Designing a minibinder for a putative gamma-glutamylcyclotransferase

A tryptophan on a helix near the target's C-terminus was the most distinctive residue of the site, which also took in a nearby leucine, several charged residues and the edge of a strand. The target was a putative gamma-glutamylcyclotransferase from an unclassified Nocardiopsis. All structures and effects described here came from computational prediction, and real binding may differ.

Target sequence: MPAELFVYGSLTVHEVLRSILRREPGTRPGSARGWRVAAVRDRVYPALVAGGKTVHGLVLTDLGPTEWDQLDRFEAPAYDLVEIRLTDGSTAWTYVWGGTPDRISDDDWDRDRFCADELPRYLELTIAWCDSVRSSAPVDEDSP

Starting binder, 72 residues: VRVRPRRNLTIKDELYAIIFDAFQDAMVAMEEERKAANGGDEKKARLTSEEISAFPSLMQSLLEAVDKLLDQ

Predicted starting complex, target first:
Amino acid sequence: MPAELFVYGSLTVHEVLRSILRREPGTRPGSARGWRVAAVRDRVYPALVAGGKTVHGLVLTDLGPTEWDQLDRFEAPAYDLVEIRLTDGSTAWTYVWGGTPDRISDDDWDRDRFCADELPRYLELTIAWCDSVRSSAPVDEDSP
Amino acid sequence: VRVRPRRNLTIKDELYAIIFDAFQDAMVAMEEERKAANGGDEKKARLTSEEISAFPSLMQSLLEAVDKLLDQ
Repeated sequence: MPAELFVYGSLTVHEVLRSILRREPGTRPGSARGWRVAAVRDRVYPALVAGGKTVHGLVLTDLGPTEWDQLDRFEAPAYDLVEIRLTDGSTAWTYVWGGTPDRISDDDWDRDRFCADELPRYLELTIAWCDSVRSSAPVDEDSP
Repeated sequence: VRVRPRRNLTIKDELYAIIFDAFQDAMVAMEEERKAANGGDEKKARLTSEEISAFPSLMQSLLEAVDKLLDQ
């Protein structure tokens, strides 16, 4: 089975995905038991941590190696990539919190508030980040 | 359960993340300061279209400068 990515935070917003991947990826709904989508102190983006909740999100399919690398660069350095079991019995990778526990709030992350209040700024910075990463990438040595 | 270690990040990757967060923080802080100055009125606290475009542009310029310094 090709490796799939479960997302639960800003990557569930299709405009963000398109900016990073430069395409509409294949997606399906997914969920995972035993987790919590926590607010991160002083950040607008969330972290997945162990918890007693069912987390709902998207499963990204058909990601290529370059797309995995781009996502890893975007999520760096605060997260670890962990393989998890989804409620449908399938497996997927997901970004879980890799930093210190004191950065994790007791409050759950509020996706609706993020989309209403933070997304326009977050998206513009994401687009600028993507443009900068791509313009600074080494030229493929195998060109023409 | 498998855990894949974070990929080998370059110093450039780390600086990109720090700079992204700093610009997000600056934009949020500007709106919070304006909200306090305007009696909690979030509408008056919002960044203008020009400000929304100016912060990402400044960030991009800084990231390009970092690239030049680190890739020389």

The binder had an N-terminal loop and two helices. The loop lay along the target's strand at L81 to E83. Helix 1 met the tryptophan, W129, along with the target's L125, R43 and Y45, while helix 2 reached along the target from D117 to S136. Each trial made one or more replacements in the binder and was compared with the baseline, the best design up to that point.

Trial 1. V3R, F20L, R46L and I52M rendered the binder more potent in predicted binding. In helix 1, L20 kept the target's L125 and W129 but exchanged Y122 and T126 for F74. Loop residue R3 gained a salt bridge to target D80. In helix 2, R46L gave up a salt bridge to target D117 but removed a positive charge beside target R121, against which M52 now rested. Any of these could have helped, and all four entered the baseline.

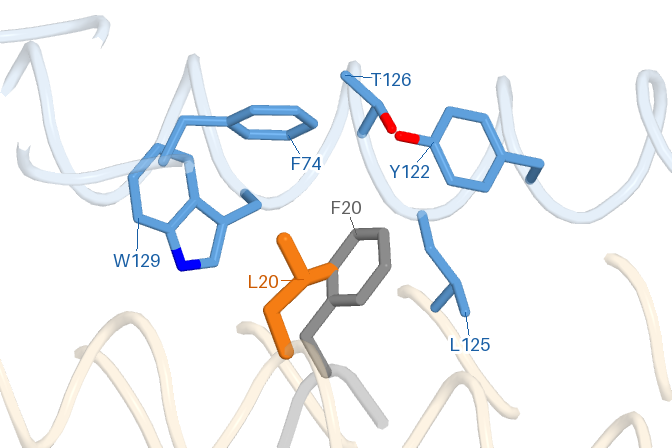
F20L is shown with the old side chain in gray, the new one in orange, and the target's F74, Y122, L125, T126 and W129 in blue. Throughout, dashed lines are the polar contacts of just the one model drawn; the text goes by what most predictions agree on, which may be fewer bonds.

Trial 2. Here Y16F, M52H and M59K were examined. Predicted binding was greatly diminished, and the baseline stood. The variant could not be placed reliably, so its contacts were unknown. Binder M59 had lain against the target's L125, A128 and W129, and a charged lysine in that nonpolar setting was one plausible cause.

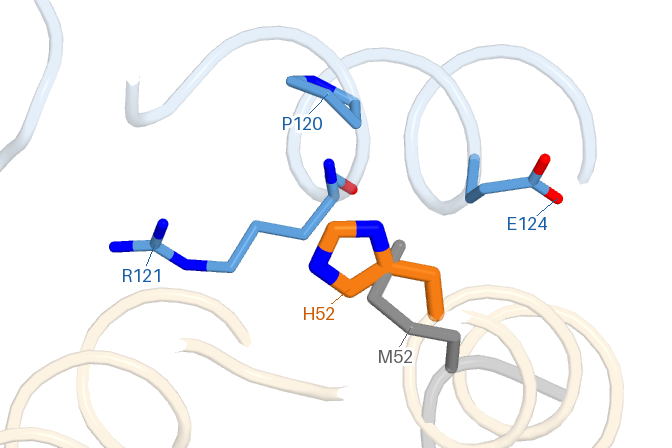
M52H is shown near the target's P120, R121 and E124, with the variant laid onto the earlier design's pose.

Trial 3. L70Y seemed to enhance predicted affinity and was carried forward. Neither side chain at this position, late in helix 2, made lasting contact with the target. Binder L9 newly touched target A76, but the contacts did not really explain the gain.

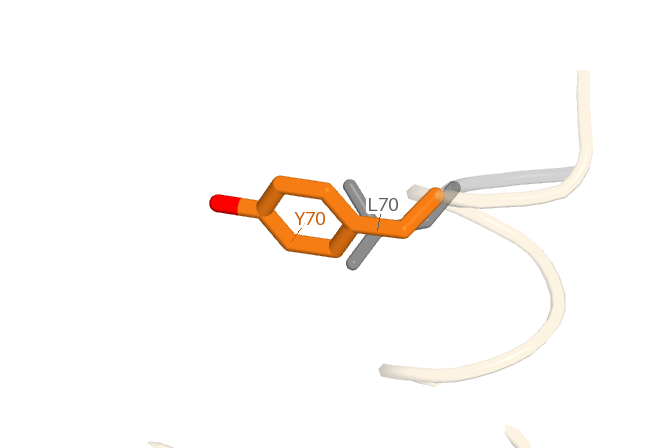
L70Y is shown with no target residue close enough to be drawn.

Trial 4. Q24M, D25G and L63V made the binder more potent in modelled binding, and all joined the baseline. In helix 1, M24 added the target's Y45 to Y122 and L125, a setting suited to a flexible, nonpolar side chain. G25 gave up a salt bridge to target R43, while binder V28 settled against the target's D42 and R43, perhaps because glycine left room. In helix 2, V63 kept target S132 but lost W129.

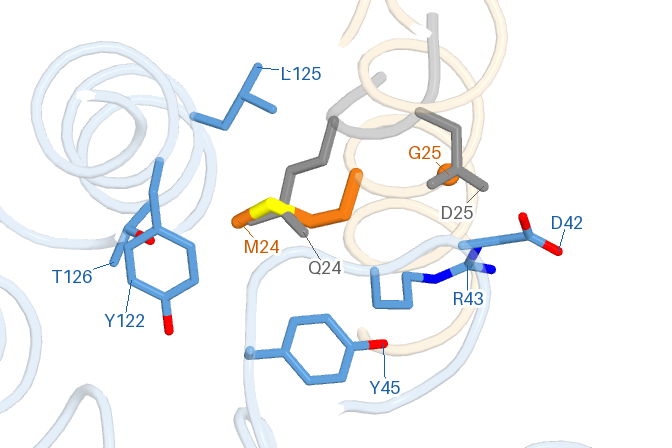
Q24M and D25G are shown with the target's D42, R43, Y45, Y122 and L125.

Trial 5. Here the reversal M24Q was examined alone. Computed binding was diminished, so methionine stayed. Glutamine held on to target Y45 but lost Y122 and L125, suggesting that a polar amide fitted this hydrophobic patch less well. This isolated the value of one replacement from trial 4.

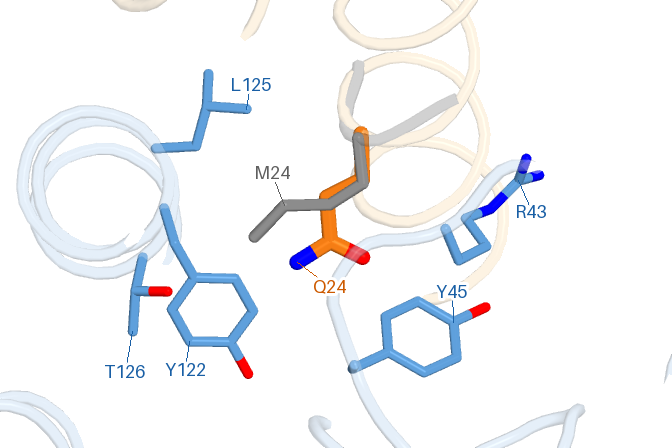
M24Q is shown among the target's Y45, Y122 and L125.

Trial 6. G25E appeared to diminish predicted affinity sharply and was discarded. Glutamate formed a salt bridge with target R43, but also brought its negative charge close to target D42. Repulsion and added bulk probably outweighed the new ion pair.

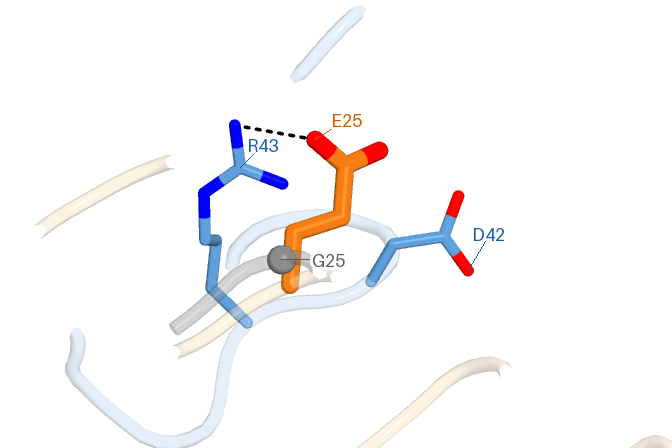
G25E is shown beside the target's D42 and R43.

Trial 7. A17L, F23Y and F55R rendered the binder far less potent in predicted binding, and none was kept. No trustworthy complex emerged. In the baseline, A17 had touched target A76, while F23 and F55 both touched target L125. Crowding at the first spot or added polarity at the second might have been responsible.

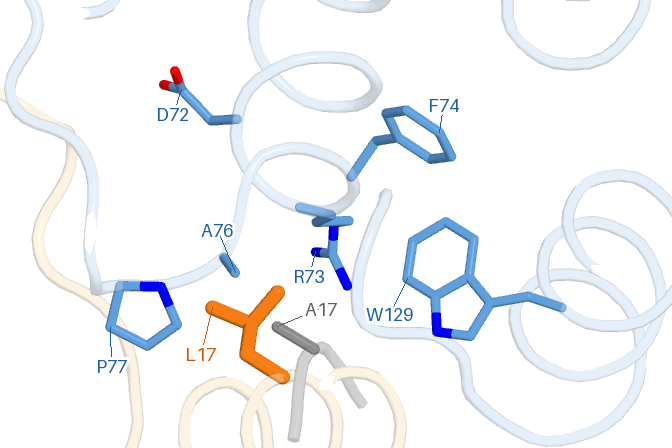
A17L is shown with the target's F74, A76, P77 and W129.

Trial 8. Here F23H was examined. Modelled binding was greatly diminished, and phenylalanine stayed. Histidine only grazed target L125, and its helix 1 neighbour L20 lost that residue too. The smaller, more polar ring presumably covered the leucine poorly.

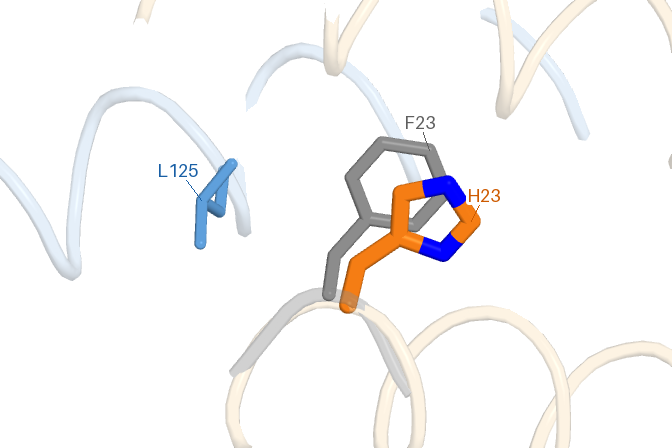
F23H is shown next to the target's L125.

Trial 9. L9A, D13T and V63I seemed to leave predicted affinity intact, and the baseline was unchanged. Loop residue A9 lost target D72, T13 touched target R73 without the former salt bridge, and I63 added target V133. Either these contacts mattered little or the losses and gains cancelled.

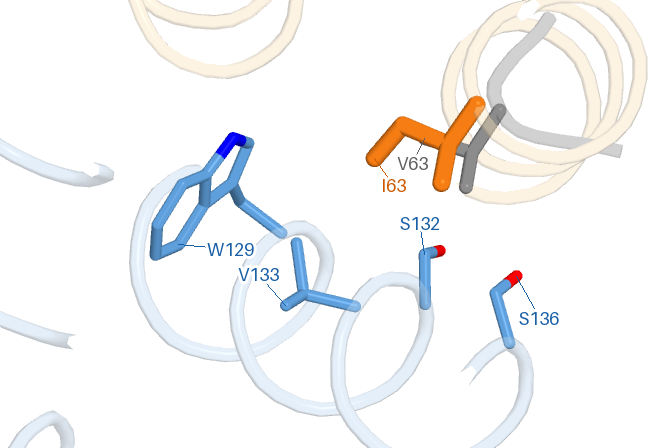
V63I is shown with the target's W129, S132, V133 and S136.

Trial 10. D67P made the binder far less potent in computed binding and was dropped. Proline still touched target S136 but lost the hydrogen bond to it, and binder L20 and F23 both lost target L125. Proline lacks the backbone NH that a helix relies on, so it may have distorted helix 2 and shifted the wider interface.

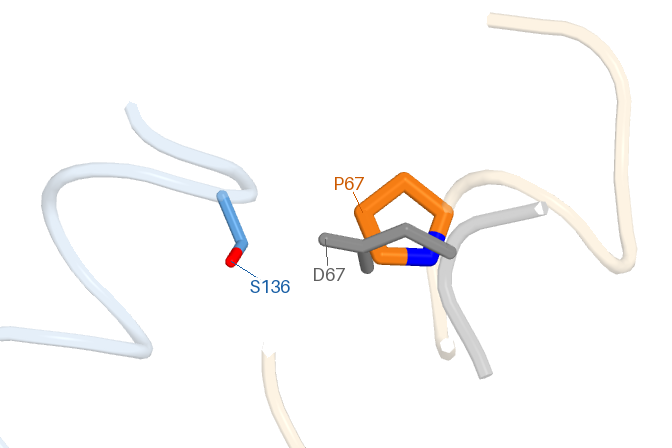
D67P is shown beside the target's S136.

Trial 11. Here L20F, M24Q and V28A were examined. Predicted binding was much diminished, and the baseline stood. F20 added target T126 and Q24 kept methionine's partners, but the short A28 lost target R43 and scarcely reached D42. Glutamine had already proved unfavorable alone, and thinner packing at position 28 may have added to the cost.

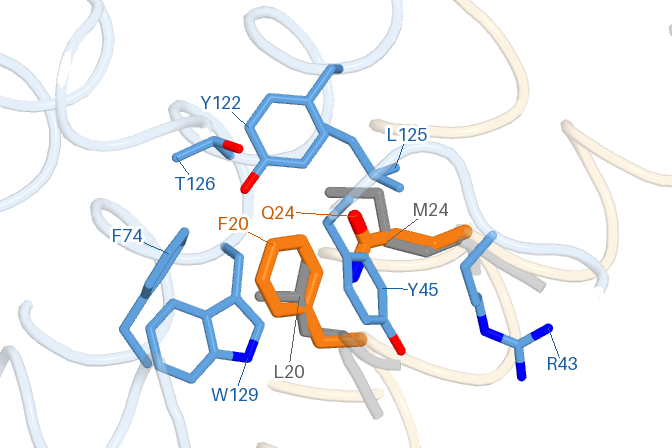
M24Q and L20F are shown with the target's Y45, F74, Y122, L125 and W129.

Trial 12. D13A, M24E, L47I and D71G seemed to diminish modelled affinity severely, and none was retained. E24 lost target Y122 and put a charge against the target's Y45 and L125, a likely penalty in a hydrophobic patch. A13 lost the salt bridge to target R73, although trial 9 had tolerated that. Binder positions 47 and 71 had little contact before or after.

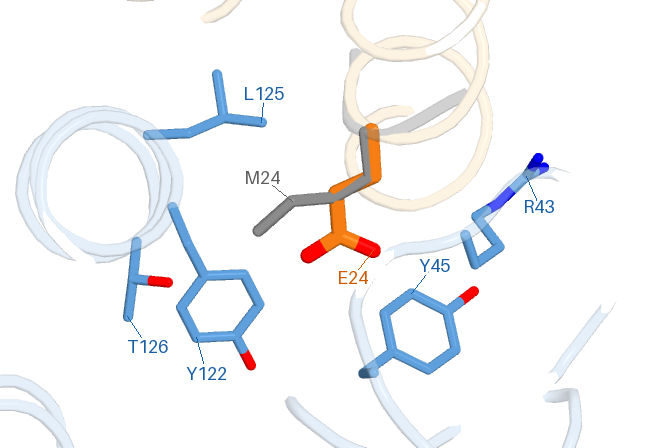
M24E is shown among the target's R43, Y45, Y122 and L125.

Trial 13. R2P, R4N, R7D and L46Q rendered the binder neither more nor less potent in predicted binding, so they were not adopted. The loop lost its backbone hydrogen bonds to the target's L81 and E83 and its salt bridges to D72, D80 and E83. In helix 2, Q46 gained a hydrogen bond to target R121. Unless that gain compensated, the loop contributed less than its contacts implied.

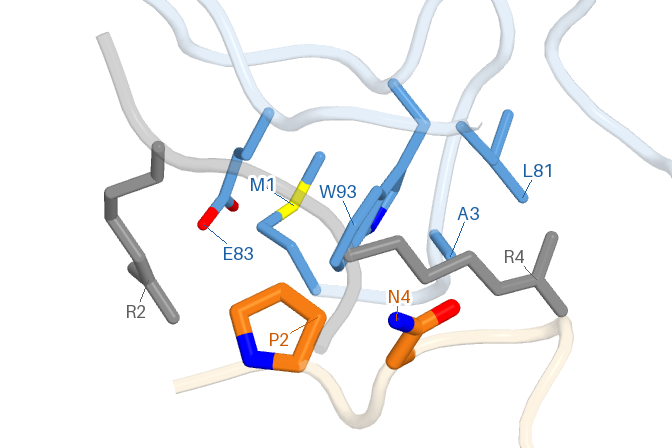
R2P and R4N are shown near the target's A3, L81, E83 and W93, with the old binder laid onto the new pose.

Trial 14. Here D21E, M24L and M52A were examined. Computed binding was diminished, and the baseline stayed. E21 kept its bonds to the target's R43 and Y45 and added a salt bridge to R103, while L24 kept methionine's partners. A52, however, lost the target's R121 and L125 and hardly reached E124. That lost packing was a possible cause, though it was not tested alone.

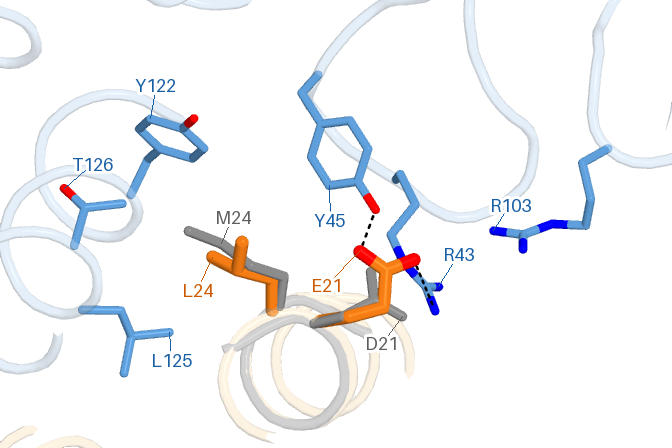
M24L and D21E are shown with the target's R43, Y45, R103, Y122 and L125.

Trial 15. R3F, R4F and E31N appeared to leave predicted affinity intact and were not carried forward. The phenylalanines preserved the loop's packing on the target's strands, and F4 kept the backbone hydrogen bond to target L81. Salt bridges to the target's D72, D80 and R121 disappeared, suggesting that none was essential.

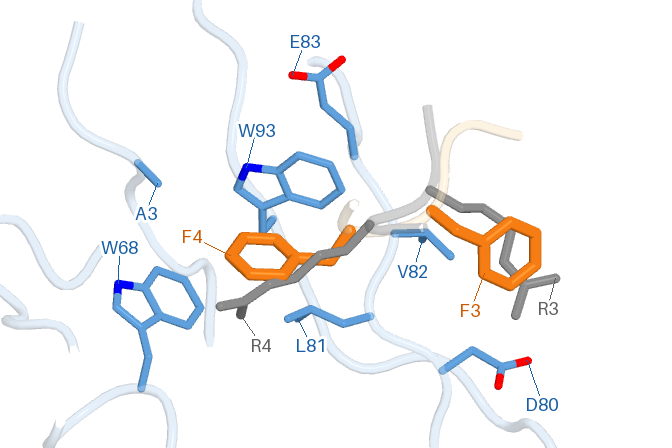
R4F and R3F are shown with the target's D80, L81, V82 and W93.

Trial 16. P5S, Y16Q and L47Q rendered the binder more potent in modelled binding, giving a new baseline. In helix 1, Q16 kept a backbone hydrogen bond to target W129 but gave up tyrosine's packing on W129 and V133 and its hydrogen bond to S136. Neither S5 nor Q47 held a target contact. Elsewhere, binder I18 gained target P77 and binder P56 gained target L125, while binder M52 and F55 lost L125. These mixed changes did not clearly explain the improvement.

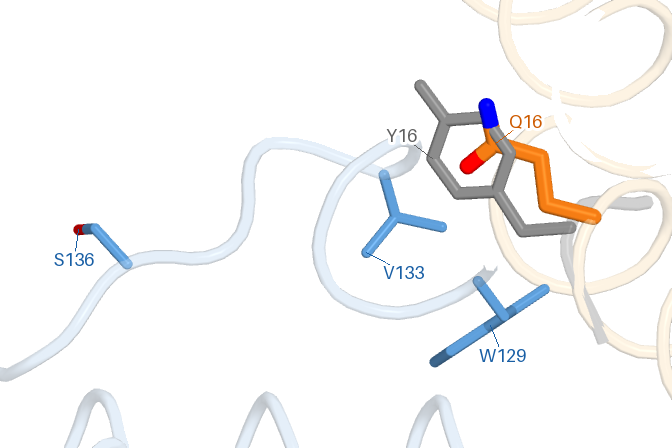
Y16Q is shown with the target's W129, V133 and S136.

Trial 17. Here T10S, E31T and Q47P were examined. Predicted binding was diminished, and they were set aside. Loop position 10 remained out of contact, T31 lost the salt bridge to target R121, and P47 came to rest against that arginine. Trial 15 had tolerated losing the same bridge, so proline in helix 2 or threonine's modest helix propensity seemed a likelier cause.

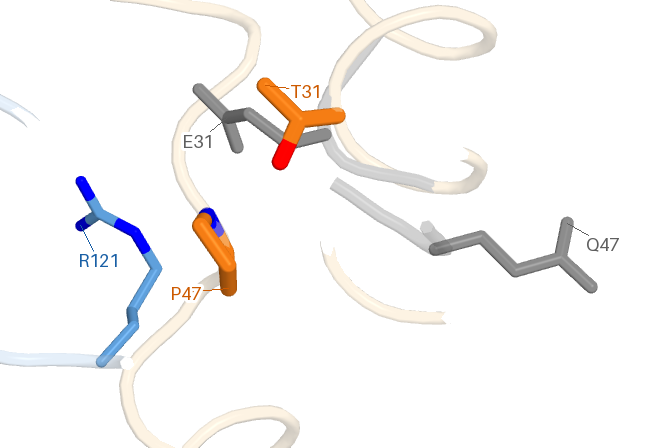
E31T and Q47P are shown with the target's R121.

Trial 18. R4Q, D13E and R34L seemed to leave computed affinity intact, and the baseline remained. Q4 lost the backbone hydrogen bond to target L81 and the packing on W93, again suggesting a forgiving loop. E13 preserved the salt bridge to target R73, and L34 removed a positive charge near target R121, which may have offset the losses.

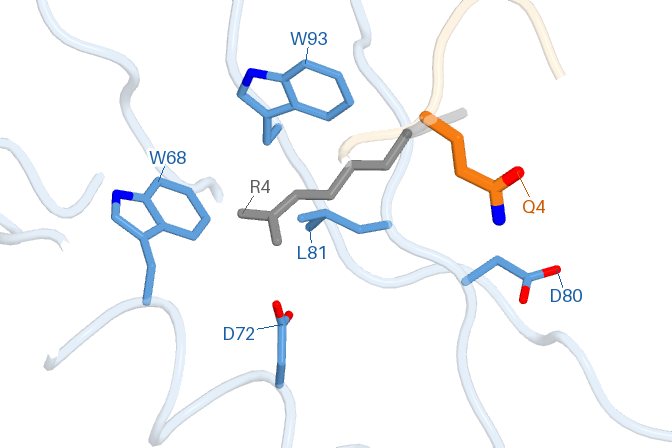
R4Q is shown near the target's D72, D80, L81 and W93.

Trial 19. R7E, Q16M and M24F made the binder neither more nor less potent in predicted binding and were not kept. E7 lost a hydrogen bond to the backbone of target Y79, while M16 restored packing on the target's W129 and V133. F24 met the target's Y45, Y122 and L125 just as methionine had, so that patch apparently accepted an aromatic ring, at least in this combination.

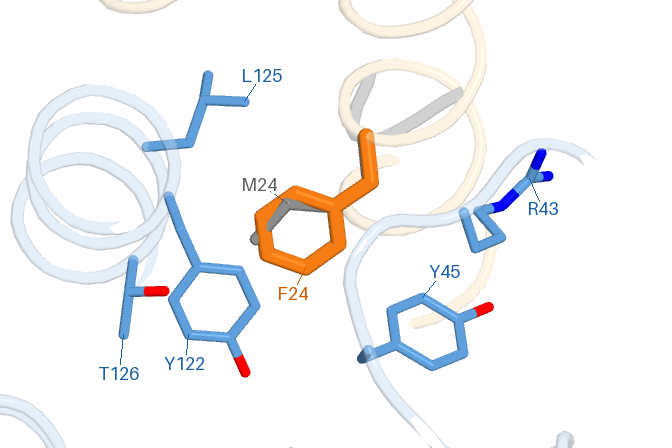
M24F is shown among the target's Y45, Y122 and L125.

The best design overall came from trial 16. It carried V3R, P5S, Y16Q, F20L, Q24M, D25G, R46L, L47Q, I52M, L63V and L70Y. It was predicted to bind far better than the starting design, and its interface was modelled with confidence.

Final binder: VRRRSRRNLTIKDELQAIILDAFMGAMVAMEEERKAANGGDEKKALQTSEEMSAFPSLMQSLVEAVDKLYDQ

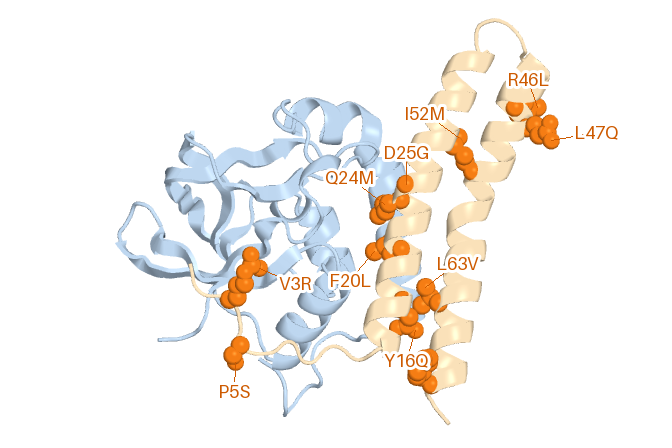
The whole final complex is shown with the target in pale blue, the binder in pale orange, and the side chains that differ from the start as orange spheres.

Taken together, the predictions favored a hydrophobic face covering the target's L125 and W129. The clearest evidence was for phenylalanine at binder position 23, against target L125, and methionine at 24, among the target's Y45, Y122 and L125. Binder L20, M27 and M59 completed that face, with M52 at its edge, although none of these was tested alone. Beside the target's D42 and R43, the favored arrangement was glycine at binder position 25, with V28 supplying packing and D21 bonding to the target's R43 and Y45.

The predictions were more permissive about the binder's N-terminal loop and its salt bridges from positions 13 and 31, and they did not require an aromatic residue at 16. They disfavored polar replacements at 23 and 24, glutamate at 25 and proline at 67 in helix 2. Less certainly, since these came only in combinations, they also disfavored positive charges at 55 and 59, a bulkier residue at 17, and trimming 28 or 52 to alanine.